Substitutions in a nanobody against a bacterial deaminase

The starting design is a 118-residue nanobody (VHH) that sits against a patch of surface loops on its target, a bacterial 2-iminobutanoate/2-iminopropanoate deaminase. All structures and outcomes here come from computational prediction and assessment of the interface, not from measurement.

Target sequence: MKELIASEYAPAAIGPYSHGTTYGDLIFTSGQLPVDSATGKVVEGGITAQSHQSLTNLKHVLEAGNGSLDTVLKTTCYLANISDFAEFNKVYAEFFQKDCPARSCFAVKDLPLGVLIEVEAIASKK

Starting nanobody: QLQLVESGGGLVQAGGSLRLSCTASGSSYTMGWFRQGPGKEREFVASIWIYSGRTYYADSVKGRFTISRDNAKNTLYLQMNSLKSEDTAVYYCAAFTITSGGAQKEHWGKGTRVTVSS

Here is the predicted structure of the unmutated complex.
Amino acid sequence: MKELIASEYAPAAIGPYSHGTTYGDLIFTSGQLPVDSATGKVVEGGITAQSHQSLTNLKHVLEAGNGSLDTVLKTTCYLANISDFAEFNKVYAEFFQKDCPARSCFAVKDLPLGVLIEVEAIASKK
Amino acid sequence: QLQLVESGGGLVQAGGSLRLSCTASGSSYTMGWFRQGPGKEREFVASIWIYSGRTYYADSVKGRFTISRDNAKNTLYLQMNSLKSEDTAVYYCAAFTITSGGAQKEHWGKGTRVTVSS
């Protein structure tokens, strides 16, 4: 049976979607934007700060679904500019250090709120 | 253009209460209160996420201030109890929207002054 995930530590939904969903042992997260959950603002500091915030929001949603960064199976990472890949990758390595998940990373035309990065994950429960 | 109009500021004794109001001319996905005290940078006070109703508070006001919203009147409130001299500031209403082009836009009121006398 499908179950819904909500985390008070990740930005609240602004439309018809959930932070994530679970079915059996699988967790699916929404794409995590680099937004401060308290204020609703896109964080300042360019790709470095935005990568850190997006991945932090992802971590919170995973935890709310009884997963963790260590149980992630696949990430999908959307960049506004492919030239940001190296810097994004440096921040990403702070979150995924060992036994890293499968990953797709590519540039897109536009991202919501004009952000530089959005990250989603498929994970298992602990 | 989203318009935000604050009211309810004034002079109050320490330990007293005030309620601030902010009327918005349109919708947003969050609304909140920020404040700027004498010689200080603007700081976050409280927020409410419009779709979910979830609220957040700065540690300095938690338990004393309550944010709420009247959806029918499109009005945001900040109930401030047990006021301290440290709460003296200009209080700004803020709202965050998504433009038709998908970008974030910040909207700020002109502010309402709160002075807490000891």

Residues are numbered sequentially along each chain, without an antibody numbering scheme. The target loop from S37 to V42 lies at the centre of the site, where binder side chains surround it and hydrogen bond to its backbone. The target's S7 to G15 stretch and its L113 flank this loop. Each design below makes one substitution in the current lead, which is initially the starting design.

The first design is Q104N. The binder's Q104 hydrogen bonds to the backbone of target G40 and V42 and rests against K41, V42 and L113. With this substitution, the nanobody is predicted to bind far less strongly, so Q104 stays. The variant cannot be placed reliably on the target. Asparagine has the same amide on a chain one carbon shorter, which suggests that reaching the target backbone takes the full length of glutamine.

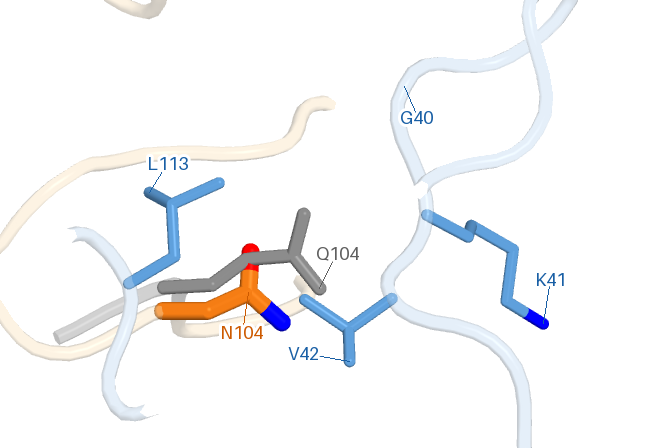
Q104N beside target G40, K41, V42 and L113, with the old side chain in gray, the new one in orange and target residues in blue. The close-ups each come from a single predicted structure, whose polar contacts are dashed; some don't hold up in repeat predictions, and the text doesn't count them.

T30F replaces a binder threonine that hydrogen bonds to the backbone of target T39. When it is introduced, the modelled complex is much tighter, and this design becomes the current lead. F30 lies across target A38, T39 and G40, and binder W49 gains contact with V35, while binder Y29 lets go of G40 and Q104 of K41. Glycine leaves the backbone exposed, and covering it with a flat ring probably outweighs the lost hydrogen bonds.

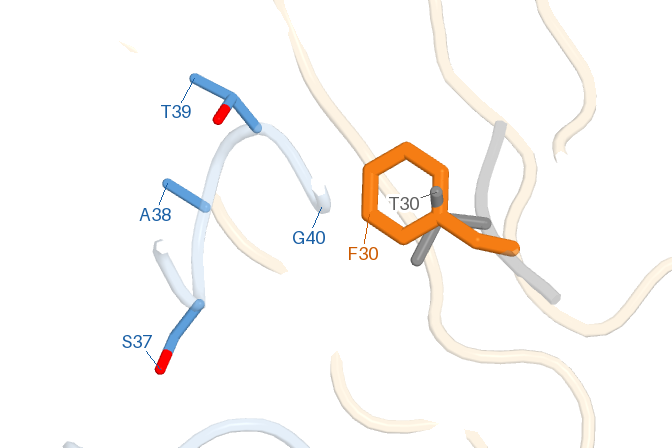
T30F beside target S37, A38, T39 and G40.

F96Y adds a hydroxyl to a binder ring that now rests on target G40 and K41. Against the current lead, it likely ties on predicted binding and is not kept. Y96 retains those contacts and adds a hydrogen bond to the T39 backbone, while binder Y51 loses target I14. The new bond may only repay the cost of taking the hydroxyl out of water.

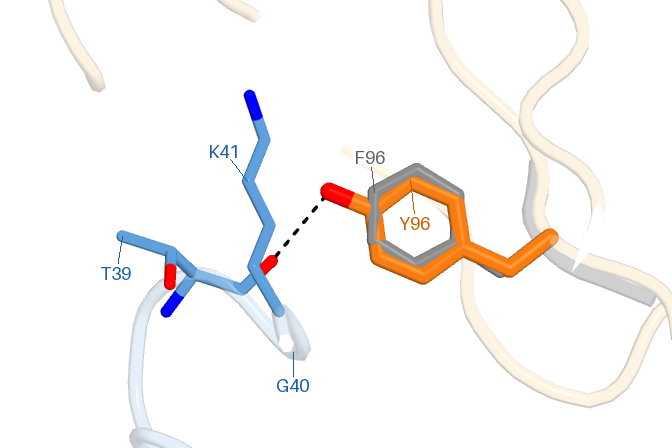
F96Y with target T39, G40 and K41.

A103V enlarges a binder alanine that only grazes target L113 and G114. Under this substitution, predicted affinity goes down, and the lead is unchanged. Valine is just as marginal a contact, and binder Y51 again loses target I14. Nothing at position 103 clearly explains the drop, though branching so close to the backbone might disturb the binder's neighbouring G102 and Q104, which both hydrogen bond to the target.

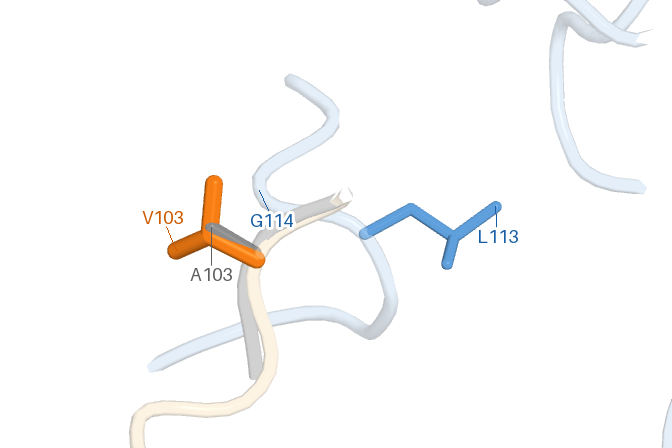
A103V near target L113 and G114.

W49N replaces a binder tryptophan that touches target P11, A12, I14, V35, S37 and G40 and hydrogen bonds to the S37 backbone. Edited this way, the nanobody is expected to bind less strongly, so W49 stays. N49 only skims target S7, E8 and A10, and the interface rearranges. Binder Y51 moves from I14 to A12 and A13, S52 meets E8, R54 loses its bond to S7, and Q104 leaves L113. The small amide apparently cannot bridge two target loops as the indole does.

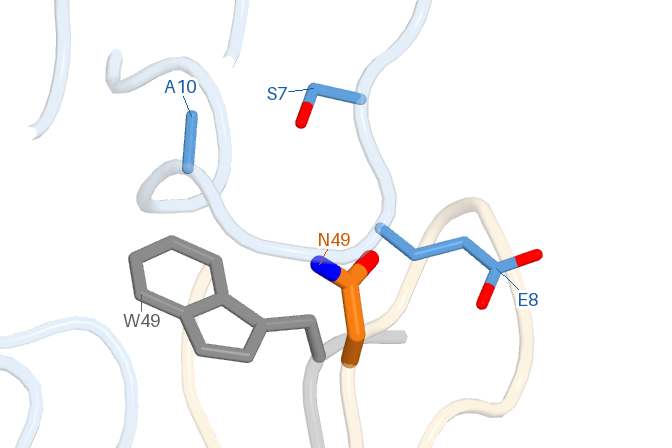
W49N with target S7, E8 and A10, the old binder overlaid on the new pose.

I98V trims a carbon from a binder isoleucine that leans on target L113. When it is introduced, the computed complex is about as tight as before, and I98 is retained. V98 makes only glancing contact with target I14 and L113, so close packing at this spot seems to contribute little.

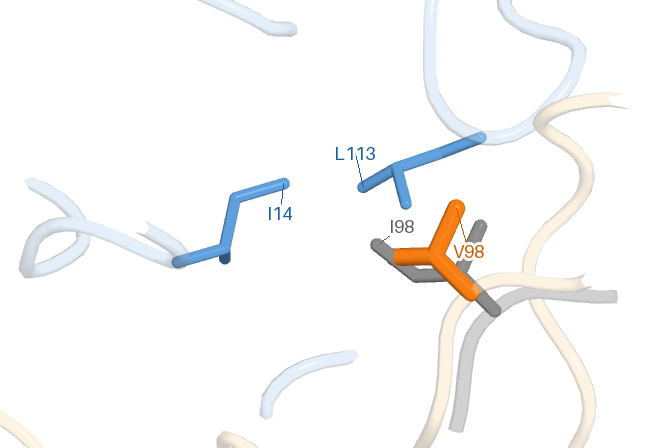
I98V near target I14 and L113.

Y56D replaces a binder tyrosine that hydrogen bonds to the backbone of target E8 and lies against S37 and A38. Against the current lead, it likely loses heavily on predicted binding and is set aside. No dependable bound arrangement emerges, so its contacts are unknown. A plausible cause is the negative charge, which would sit near the target's acidic E8 and be costly to shield from water.

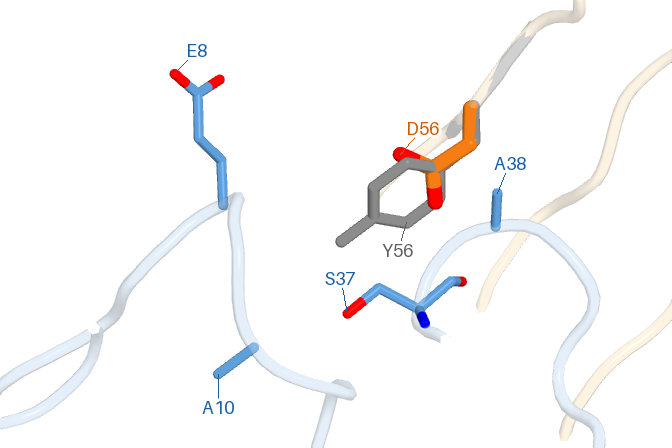
Y56D overlaid on the earlier design's pose, with target E8, A10, S37 and A38.

F30N puts a small amide in place of the binder ring covering target A38, T39 and G40. Under it, modelled affinity falls steeply, and F30 stays. N30 hardly reaches T39 and G40, and new contacts from binder Y29 to target L113 and from Q104 to V42 do not compensate. With both threonine and asparagine well behind phenylalanine, this position appears to reward broad nonpolar coverage.

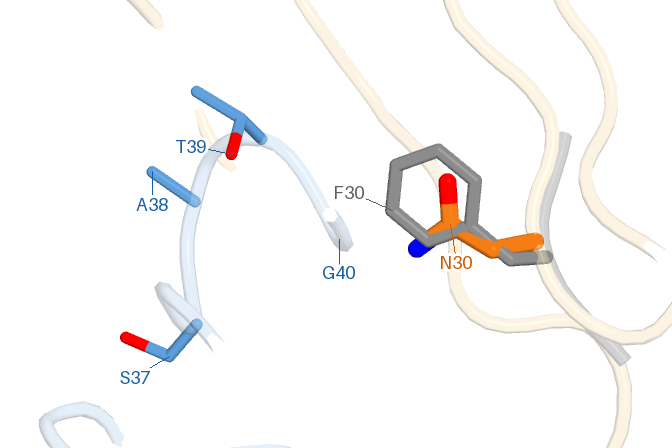
F30N beside target S37, A38, T39 and G40.

Y56N exchanges the binder tyrosine next to target E8, S37 and A38 for a neutral amide. With this change, the nanobody is predicted to bind about as strongly, and the lead keeps Y56. N56 touches only A38, while binder R54 gains a hydrogen bond to the E8 backbone and contact with A12. Asparagine is close to aspartate in size, which points to charge as the trouble with Y56D.

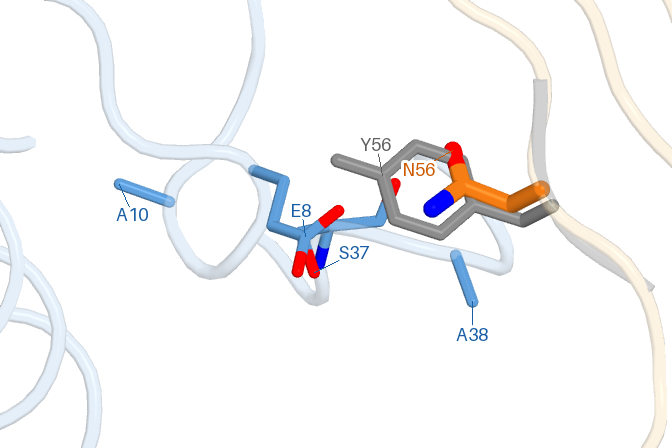
Y56N with target E8, A10, S37 and A38.

Y51F removes the hydroxyl from a binder tyrosine that touches target I14 in the current lead. When it is introduced, the predicted strength of the complex is essentially no different, and the substitution is not kept. F51 just brushes target A13 and I14, suggesting that neither the hydroxyl nor firm contact with I14 matters much here.

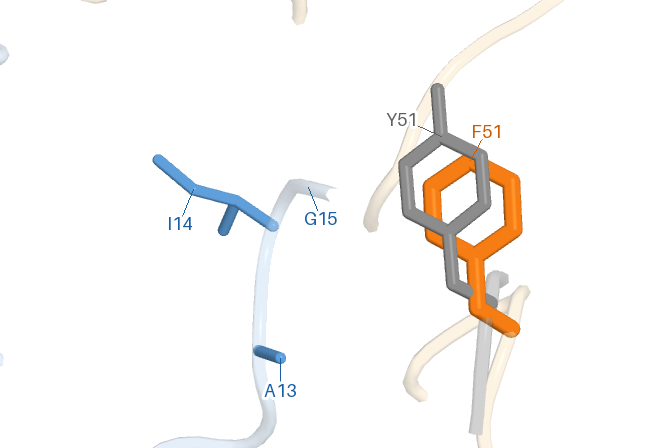
Y51F near target A13, I14 and G15.

Y29F makes the same change at binder Y29, which also rests on target I14. Against the current lead, it likely loses on computed binding, so Y29 stays. F29 still meets I14, and the contacts do not account for the loss. The hydroxyl may help to support the binder's own loop.

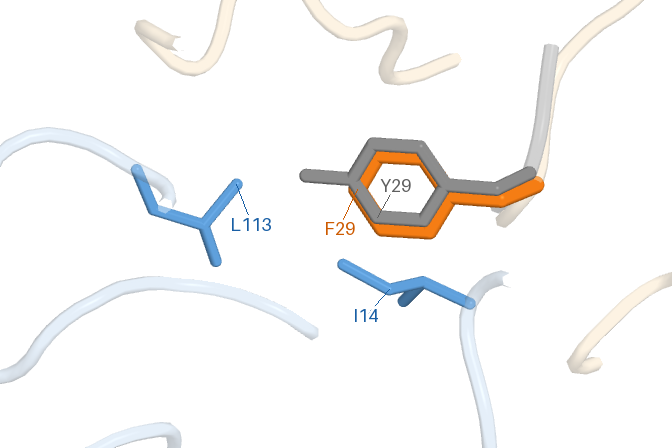
Y29F with target I14 and L113.

Y51V swaps the binder's ring at position 51, in contact with target I14, for a short branched side chain. Under this substitution, predicted affinity holds about steady, and the lead is unchanged. V51 has no lasting contact with the target, which reinforces the inference that the tyrosine adds little.

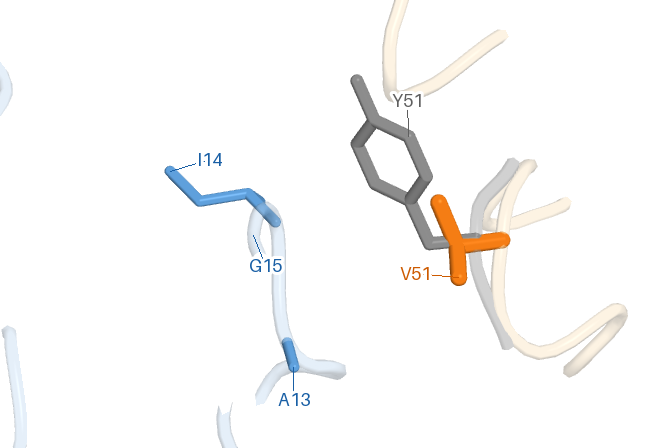
Y51V with target A13, I14 and G15.

S47L replaces a small binder serine that hydrogen bonds to the backbone of target A38. If the nanobody carries it, binding is expected to be far weaker, so S47 stays. The prediction fails to settle on a credible complex. Leucine cannot make the hydrogen bond and probably crowds the central target loop, though this design cannot separate the two effects.

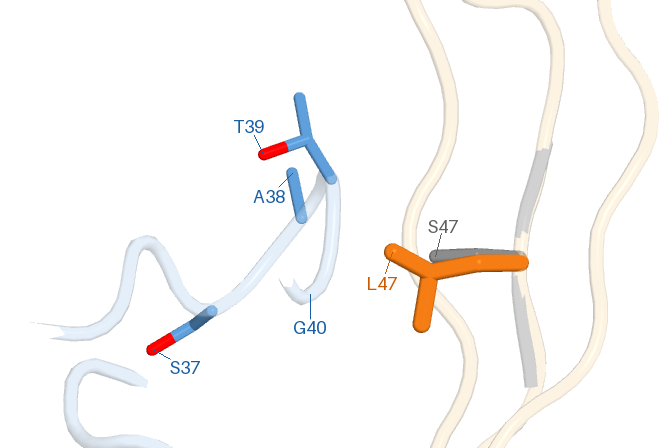
S47L overlaid on the earlier design's pose, with target S37, A38, T39 and G40.

Y56M puts a flexible nonpolar chain where the binder's tyrosine bonds to target E8 and touches S37 and A38. When it is introduced, the modelled complex is about equally tight, and it is not carried forward. M56 keeps contact with S37 and A38, and binder Y51 reaches P16. Binder R54 again picks up A12 and the E8 backbone, perhaps making up for the tyrosine's hydrogen bond.

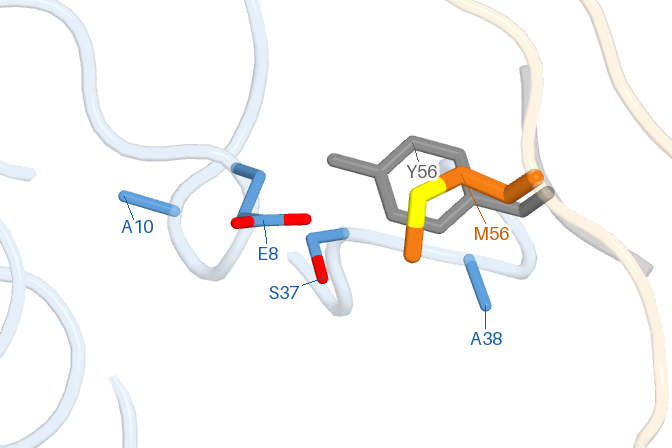
Y56M with target E8, A10, S37 and A38.

Y56T shortens that same binder side chain, beside target E8, S37 and A38, to a threonine. Against the current lead, it likely ties on predicted binding, and Y56 remains. T56 touches only A38. Binder F30 loses A38, while R54 gains target A12 and Q104 gains V42. The position seems to accept neutral side chains of quite different shapes.

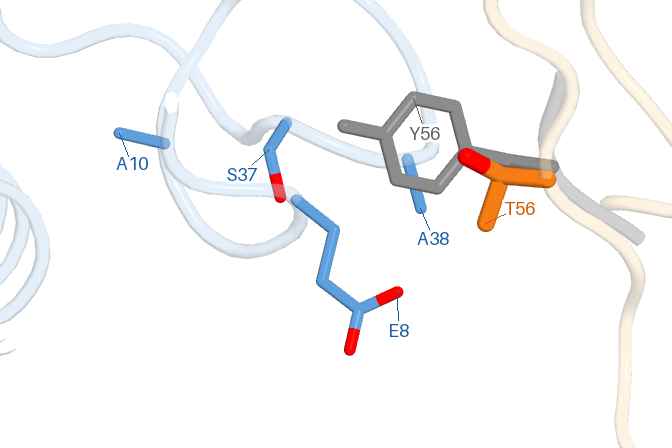
Y56T with target E8, A10, S37 and A38.

A103K places a long, positively charged side chain where the binder's alanine lightly touches target L113 and G114. Under it, predicted affinity goes up, and T30F/A103K becomes the current lead. K103 stays at the fringe of the same residues, so direct contacts do not explain the gain. Lysine is unbranched and well solvated, and it may suit this binder loop better than alanine or valine.

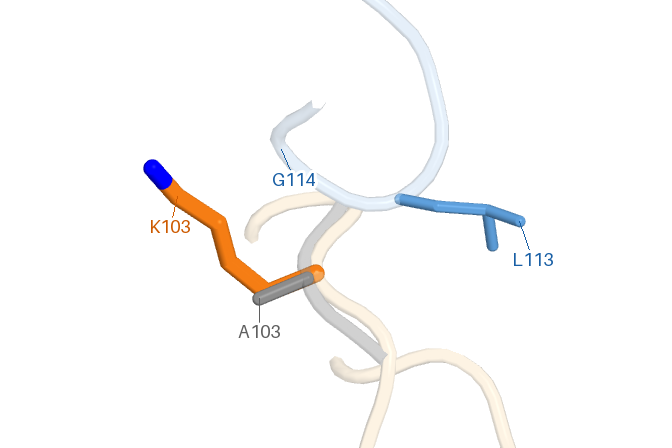
A103K near target L113 and G114.

Y51L replaces a binder tyrosine that, in the new lead, only skirts target A13, G15 and P16. With this substitution, the nanobody is predicted to bind more strongly, and the change is kept. L51 makes faint contact with A13 and G15, while binder Q104 gains a hydrogen bond to the backbone of target V42. The benefit may come indirectly, from how the whole nanobody sits. Phenylalanine and valine tied in a lead without K103, so a specific preference for leucine is uncertain.

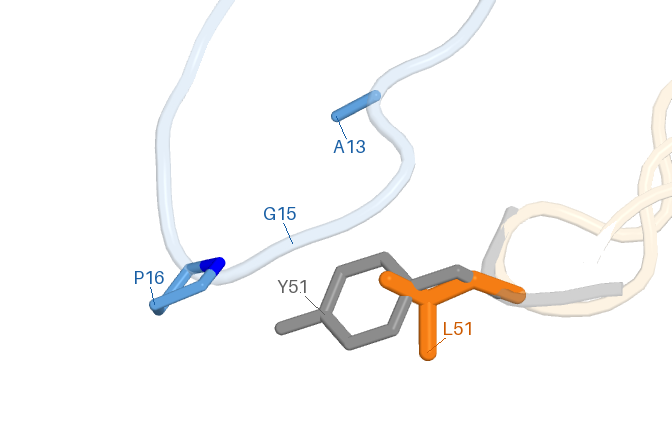
Y51L near target A13, G15 and P16.

The best design overall is T30F/Y51L/A103K. It is predicted to bind far more strongly than the starting design, and its interface is modelled with confidence.

Final nanobody: QLQLVESGGGLVQAGGSLRLSCTASGSSYFMGWFRQGPGKEREFVASIWILSGRTYYADSVKGRFTISRDNAKNTLYLQMNSLKSEDTAVYYCAAFTITSGGKQKEHWGKGTRVTVSS

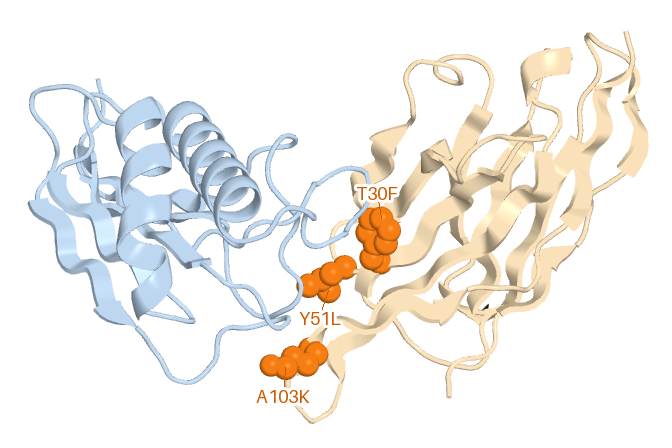
The whole final complex, with the target in pale blue, the binder in pale orange and the side chains changed by T30F/Y51L/A103K as orange spheres.

The predictions favor a binder that covers the target's S37 to V42 loop with aromatic rings and hydrogen bonds to its backbone. On the binder, that means phenylalanine at 30 over target A38 to G40, tryptophan at 49 bridging to the target's P11 to I14 stretch, a small serine at 47 for the A38 backbone, and glutamine at 104, long enough to reach G40 and V42. Tyrosine is preferred to phenylalanine at 29, against target I14. Binder F34 and F44 also line the central loop, and G102 pairs backbone to backbone with target L113, but these positions are untested.

Around this core, the predictions allow more freedom. Binder position 56 accepts every neutral residue tried, 96 takes phenylalanine or tyrosine, and 98 takes isoleucine or valine. Lysine at 103 and, alongside it, leucine at 51 are favored despite making little contact. The changes to avoid, by these predictions, are small polar residues at 30 or 49, a shorter amide at 104, nonpolar bulk at 47, valine at 103, loss of the hydroxyl at 29, and a negative charge at 56 near the target's E8.